User: What surface does this 75-residue minibinder cover on the ATP-binding subunit of the ATP-dependent Clp protease from Actinomycetes?

Target: MFDRFTELAKRAVVASQDAALSMGHDFIGTEHLLLGLAQTAGTAGEVLREEGLEPARACAETIRLLEDAGVAATGGKPARDALASIGIDLAEIQRRADDAFGPGAFQFPRPAYTAHAKKALELTVREATALGREHFDTEDMLLGILAEGEGVAIKVLAALHIDPAALRRSVLDRVGSGAS

Starting binder: DDLKKLKKKLKKLQKAAEEKFKKEEEEAEEGDDDEEKFEVLIAYFDVYSFFDDIMELAEKNEKFREFFIDFFLNN

Backbone model:
Amino acid sequence: MFDRFTELAKRAVVASQDAALSMGHDFIGTEHLLLGLAQTAGTAGEVLREEGLEPARACAETIRLLEDAGVAATGGKPARDALASIGIDLAEIQRRADDAFGPGAFQFPRPAYTAHAKKALELTVREATALGREHFDTEDMLLGILAEGEGVAIKVLAALHIDPAALRRSVLDRVGSGAS
Amino acid sequence: DDLKKLKKKLKKLQKAAEEKFKKEEEEAEEGDDDEEKFEVLIAYFDVYSFFDDIMELAEKNEKFREFFIDFFLNN
Repeated sequence: MFDRFTELAKRAVVASQDAALSMGHDFIGTEHLLLGLAQTAGTAGEVLREEGLEPARACAETIRLLEDAGVAATGGKPARDALASIGIDLAEIQRRADDAFGPGAFQFPRPAYTAHAKKALELTVREATALGREHFDTEDMLLGILAEGEGVAIKVLAALHIDPAALRRSVLDRVGSGAS
Repeated sequence: DDLKKLKKKLKKLQKAAEEKFKKEEEEAEEGDDDEEKFEVLIAYFDVYSFFDDIMELAEKNEKFREFFIDFFLNN
């Protein structure tokens, strides 16, 4: 499954995590996935820009919307367990890094994903597979966010007056039938 | 030179993690557990980010480079 994500899609996920950290958020939501896509090369970023998403305004709207929202997220343990399985003690490297560079200089583990963000990633895979696509690229991640439909990313788009249906049409036009 | 050795070690560790995640995904598929399958995917993204951050820090900052060389190559 992971191997089917393109390098650009993987970069977008990293950018999403970086966006959450830079905002001081201890969770990764669909709003951060949206920002990560907007900041990464590829079809999703091009479509978002063409439909009027400016990253700075999207960031400002994200901050405003989350000031009043409660967000439930769980995580951190899966990454720690995975690294331990290949012989890496995340707690030890973090402790040694904090001693060497001060707290926060090496920010791991990453925050947990919200339920909406997990569903958006699930729909990335399911929707692209239903279209017959062999790889999951940035446009498939955008379609996943739009298909999820209820996370903060959708509220950010609404605040920016960006029509989710227009985004979906633009993606589908660029991938053609997409089912081949 | 030591940076090249570090990168090679990190890529080897990343491949080892990928192999373990493929096995975990297969086990979740056999158990028909979609939720666990996607939790494995999310864990994989977190581990991908871990190695990506280390490689970037080691390239851009000589103190981080020396730190990671010591951690990964001197043990």

Model: It covers a largely helical surface with two hydrophobic patches, one around the target's Met1, Phe2 and Phe5, the other including Leu83, Ile88, Ile93, Phe101 and Phe106. The binder's second helix spans both, assisted by its first and third. All structures and outcomes here are computed, not measured.

User: The binder's Phe45, in helix 2, rests against target Phe2, Phe5, Lys10 and Val13. Is F45L bad news for binding?

Model: Yes, predicted binding suffers. Leucine keeps only the contact with target Val13, probably because it is too small to fill the ring's space.

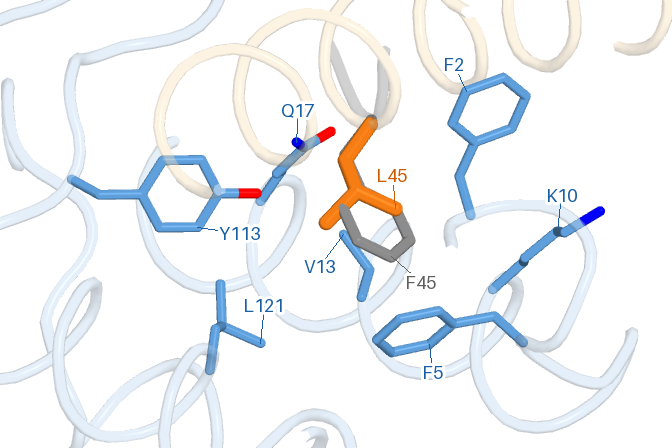
F45L, with the old side chain gray, the new one orange, and target residues including Phe2, Phe5, Lys10 and Val13 blue. In every panel, a dashed line is a polar contact in that particular model; the text goes by what most predictions agree on, which may be fewer bonds.

User: Early in helix 2, binder Asp34 forms a salt bridge with target Arg126, and binder Lys37 touches target Met1. Does D34S+K37E bind more tightly than the starting design?

Model: No, predicted binding is essentially unchanged, so the starting design stays. The glutamate still touches target Met1, while the serine only grazes Arg126, suggesting that this bridge is dispensable.

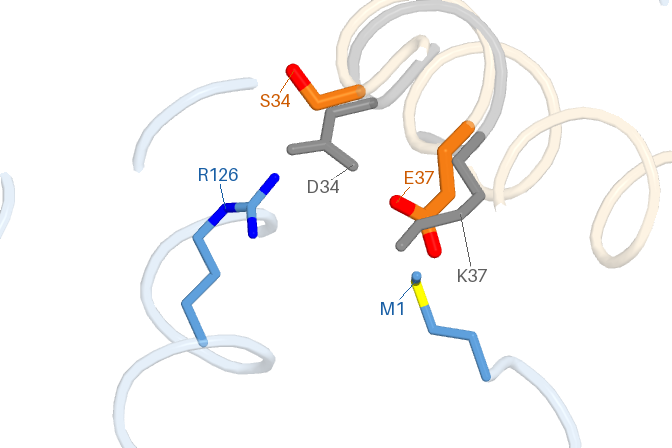
D34S+K37E beside target Met1 and Arg126.

User: In the binder's helix 3, Glu66 has no stable partner, while Phe71 lies against target Glu92, Ile93 and Arg96. Would E66K+F71Y hurt the grip?

Model: No, binding is expected to hold steady, and the pair is not kept. Tyrosine retains target Ile93 and Arg96, so another aromatic ring seems acceptable.

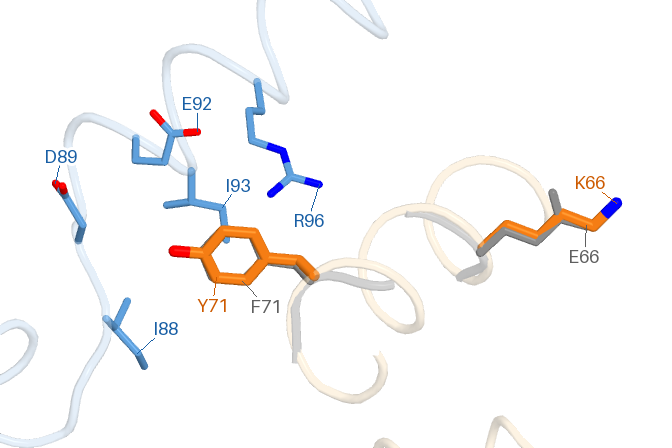
E66K+F71Y, with target Glu92, Ile93 and Arg96.

User: Binder Glu25, in helix 1, touches target Met1 and hydrogen-bonds to its backbone. The binder's terminal Asn75 makes no lasting contact. Does E25V+N75E cost us anything?

Model: Yes, it costs predicted binding. Valine touches target Phe2, and the new glutamate pairs with target Arg96. Losing the backbone hydrogen bond may outweigh both, though neither mutation is tested alone.

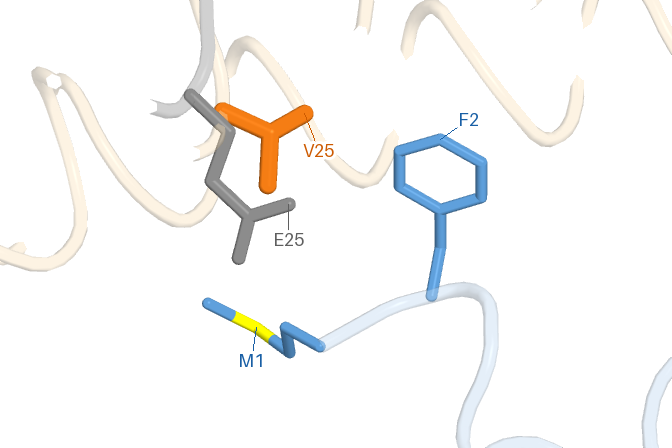
E25V beside target Met1 and Phe2.

User: Binder Leu41, in helix 2, nestles against target Met1, Phe2 and Phe5. If we introduce L41F, should we expect improvement?

Model: No, expect a decline. The ring keeps those partners, but target Met1 loses its hydrogen bond with binder Glu25 and its contact with binder Lys37. The extra bulk may displace these neighbors.

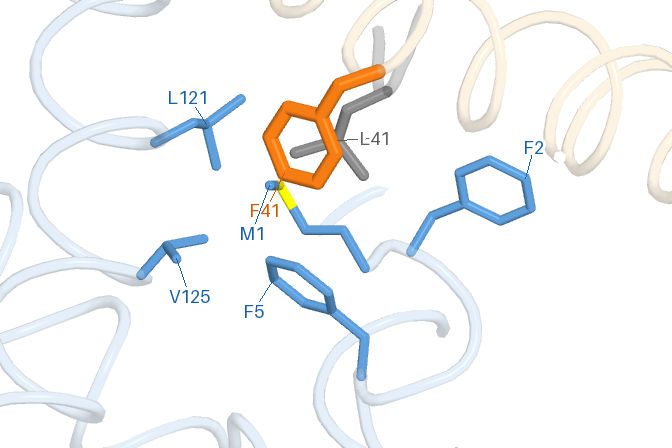
L41F among target Met1, Phe2, Phe5, Leu121 and Val125.

User: Next door, binder Ile42 touches target Tyr113. True or false: I42L strengthens binding.

Model: True, predicted binding improves, and this mutant becomes the best design so far. Leucine reaches target Lys118 as well as Tyr113. Moving the branch farther from the backbone probably improves the fit, and leucine also tends to suit helices better.

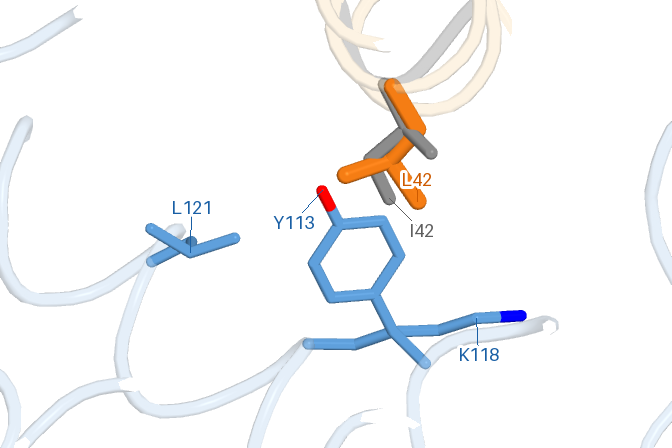
I42L beside target Tyr113, Lys118 and Leu121.

User: Binder Gly31, in helix 1, has no regular contact with the target. With I42L carried forward, is G31K bad news?

Model: No, the prediction is neutral, and glycine stays. Lysine finds no stable partner either, which may explain the indifference.

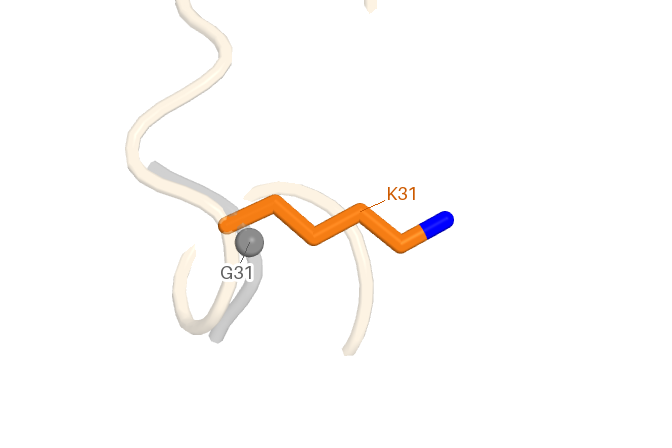
G31K, with no target residue near enough to draw.

User: Binder Ser49, in helix 2, hydrogen-bonds to target Gln17 and touches Phe108. Binder Phe64, in helix 3, meets target Phe101. Does S49E+F64T bind more tightly than the best design so far?

Model: No, predicted binding is far weaker. Glutamate lies against target Val13 and Gln17 and hydrogen-bonds to Tyr113, while threonine touches target Phe106 instead of Phe101. Crowding a charge into serine's space could hurt, as could removing an aromatic ring, but their effects cannot be separated.

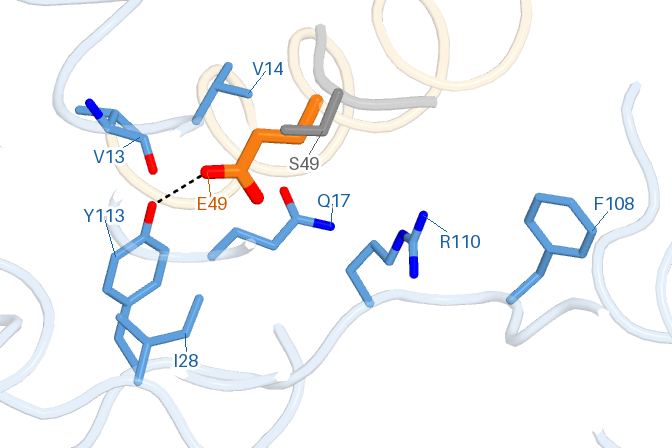
S49E among target Val13, Gln17, Phe108 and Tyr113.

User: In helix 3, binder Phe71 contacts target Ile93 and Arg96, and binder Phe72 contacts target Ile88 and Ile93. Would F71D+F72R hurt the grip?

Model: Yes, it is predicted to weaken binding. Aspartate makes no lasting contact, and arginine sits near the equally positive target Arg96. Lost hydrophobic cover and charge repulsion are both plausible causes.

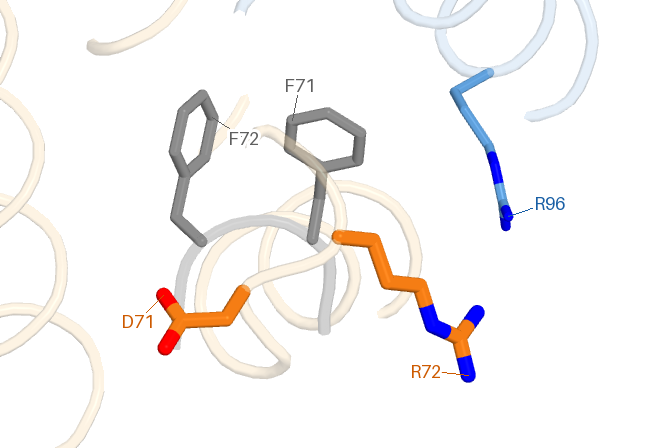
F71D+F72R near target Arg96, with the old binder laid onto the new pose.

User: Binder Asp2, at the start of helix 1, has no steady partner on the target. Does D2K cost anything?

Model: Yes, computed binding drops. Lysine has no steady partner either, so the contacts do not explain this result.

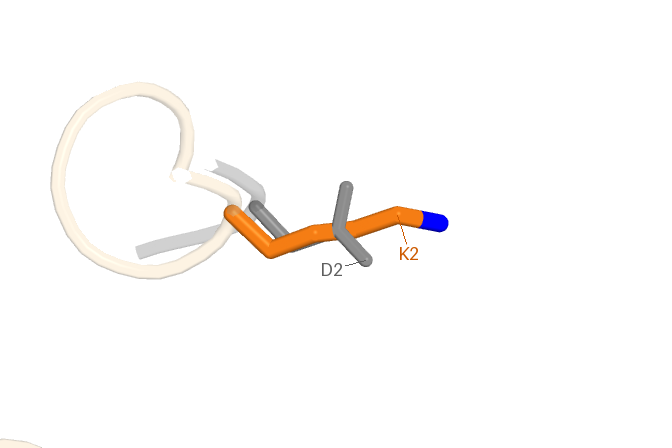
D2K, with no target residue close enough to show.

User: Binder Lys20, in helix 1, leans on target Ser85 and Ile86. Should we expect K20F to improve the binder?

Model: No, expect no meaningful change, so lysine stays. The ring meets target Asp81, Ala82 and Ser85, apparently trading one set of contacts for a comparable one.

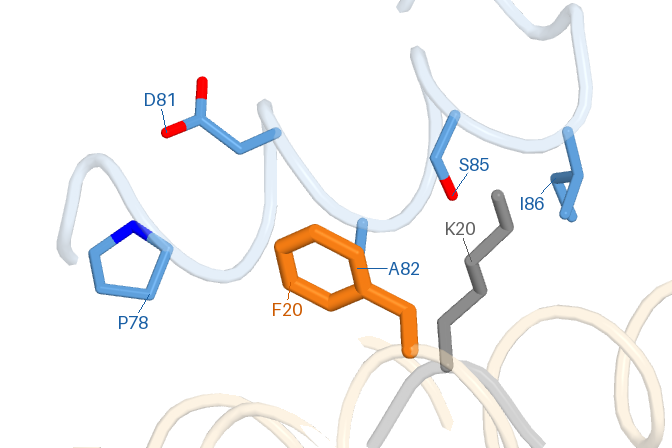
K20F beside target Asp81, Ala82, Ser85 and Ile86.

User: Binder Phe21, in helix 1, touches target Phe2 and Ala82, and binder Ile54, in helix 2, touches target Phe106. True or false: F21W+I54E strengthens binding.

Model: False, predicted binding gets much weaker. The binder cannot be placed reliably, so its new contacts are unknown. Tryptophan may be too bulky, or glutamate poorly suited to a hydrophobic site, or both.

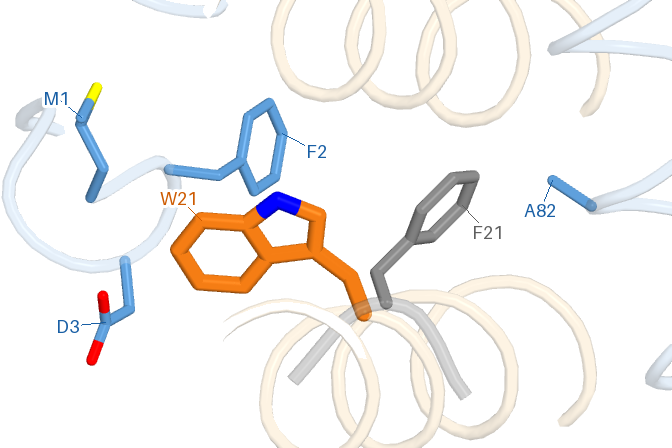
F21W, with target Met1, Phe2, Asp3 and Ala82.

User: Binder Asp53, in helix 2, forms a salt bridge with target Arg110, touches target Phe108 and lies near the target's negative Asp18. Is D53Q bad news?

Model: No, it is neutral in the prediction and is not kept. Glutamine retains only target Phe108. Removing an attraction and a repulsion together may roughly cancel out.

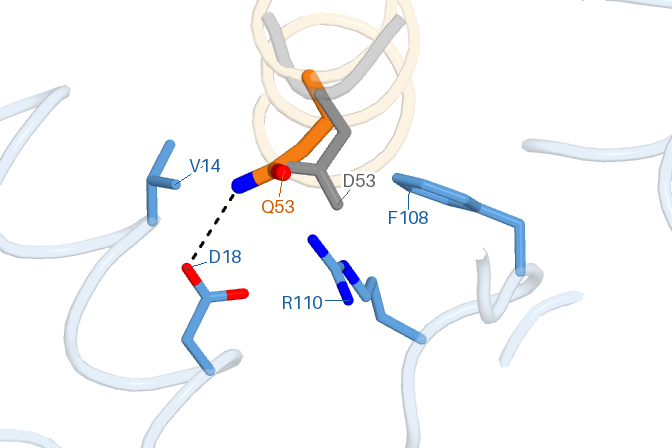
D53Q among target Asp18, Phe108 and Arg110.

User: Binder Phe71 rests on target Ile93 and Arg96. Does the F71G mutant bind more tightly than the best design so far?

Model: No, modelled binding is weaker. Glycine loses both contacts, and binder Phe67 also leaves target Ile93. Together with the tyrosine and aspartate mutants, this suggests that a ring is useful here, although glycine may also destabilize the helix.

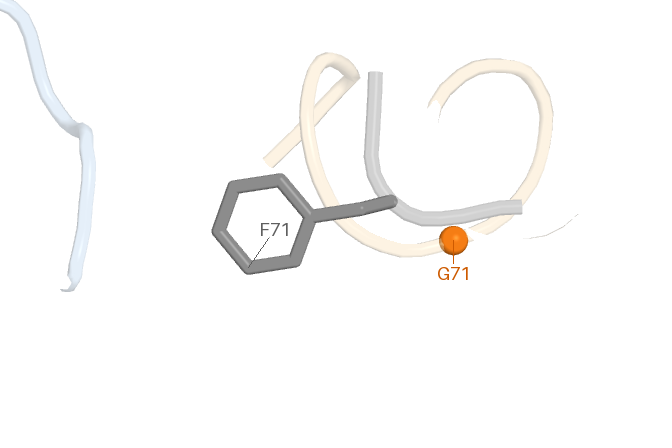
F71G, with the old binder laid onto the new pose and no target residue near enough to draw.

User: Binder Tyr48, in helix 2, hydrogen-bonds to target Glu7 and lies against target Lys10 and Val14. Would Y48R hurt the grip?

Model: Yes, it is predicted to weaken binding greatly. Arginine pairs with target Glu7 but sits near the target's positive Lys10 and Arg11. The contact with target Val14 disappears, as does the bridge from binder Asp52 to target Arg11. Repulsion and lost packing probably outweigh the new salt bridge.

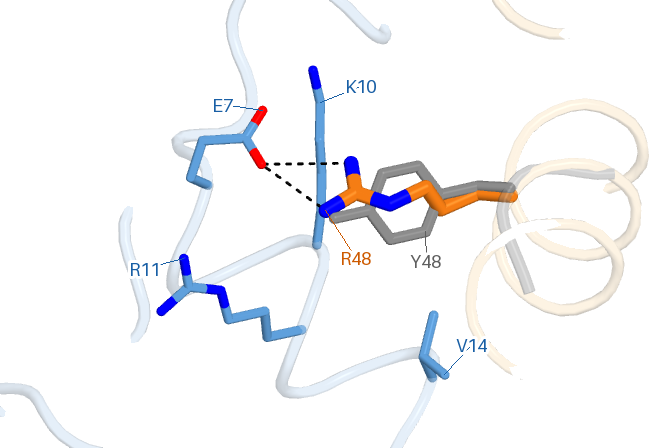
Y48R among target Glu7, Lys10, Arg11 and Val14.

User: Binder Phe21 touches target Phe2 and Ala82, while binder Asp53 sits by target Asp18, Phe108 and Arg110. Does F21L+D53E cost us any binding?

Model: No, it gains predicted binding and becomes the best design so far. Leucine settles against target Pro78 and Ala82. Glutamate keeps the aspartate's partners, including the bridge to target Arg110, and also reaches target Phe106. Elsewhere, binder Phe45 regains target Phe2. A smaller hydrophobic residue and a longer acid may each help the fit, but neither can be credited alone.

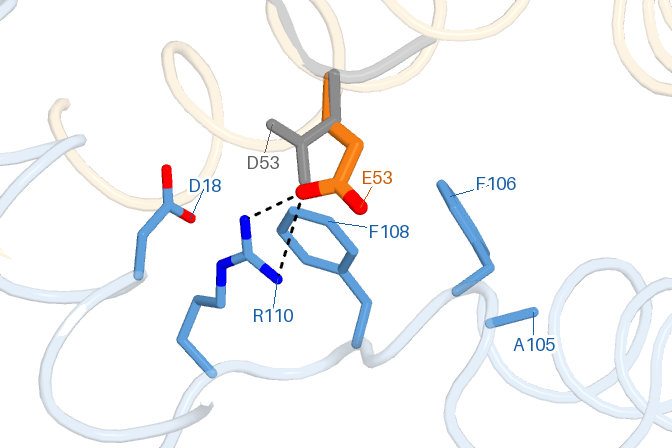
D53E among target Asp18, Phe106, Phe108 and Arg110.

User: Binder Ala16, in helix 1, touches target Ile86. If we add A16M to that design, should we expect improvement?

Model: No, expect about the same binding, so alanine stays. Methionine still touches only target Ile86, so its extra length seems to add little.

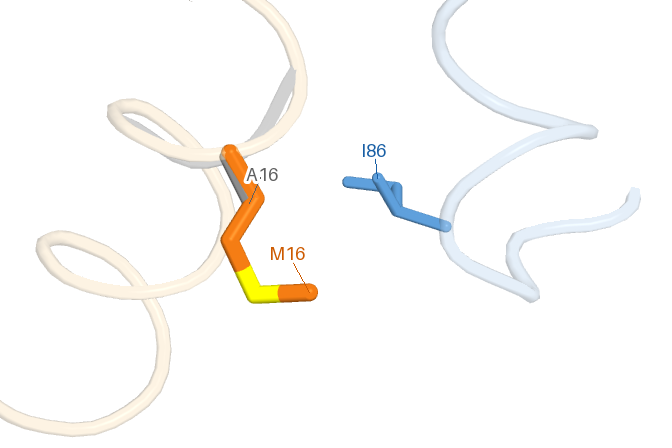
A16M beside target Ile86.

User: Which design comes out best overall?

Model: The one carrying F21L+I42L+D53E. It is predicted to bind far better than the start, with a confidently modelled interface.

Final binder: DDLKKLKKKLKKLQKAAEEKLKKEEEEAEEGDDDEEKFEVLLAYFDVYSFFDEIMELAEKNEKFREFFIDFFLNN

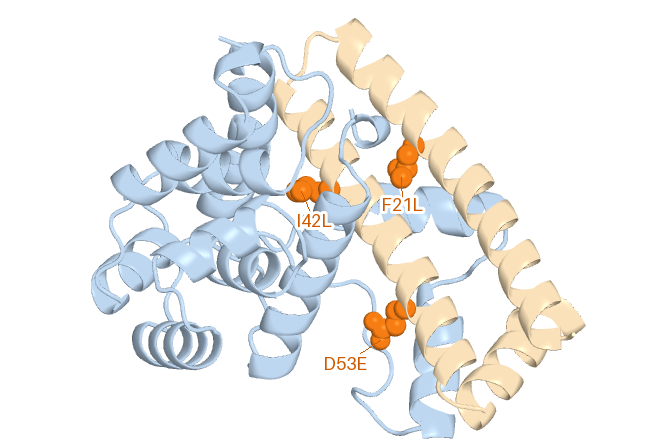
The final complex, with the target pale blue, the binder pale orange, and the side chains changed by F21L+I42L+D53E as orange spheres.

User: What does this target want from a binder?

Model: The predictions favor a closely fitted hydrophobic face on the binder's helix 2, with leucines at 41 and 42 and aromatic rings at 45 and 48. Binder Phe50, Phe51 and Ile54 extend that face over the target's second patch, joined by phenylalanines at binder positions 64, 67, 68, 71 and 72. Within this group, only position 71 is mutated alone, and it appears to favor a ring. The case for the others rests on contacts or paired mutations.

The predictions also favor binder Leu21 and Glu53 together. The hydrogen bonds from binder Glu25 and Ser49 may be worth preserving, whereas the bridge to target Arg126 looks optional, and larger side chains at binder positions 16 and 20 bring no computed gain.

They argue against shrinking binder Phe45, enlarging Leu41 or stripping the ring from Phe71. They also disfavor swapping hydrophobic contacts for charges, especially a positive charge beside the target's Lys10 and Arg11.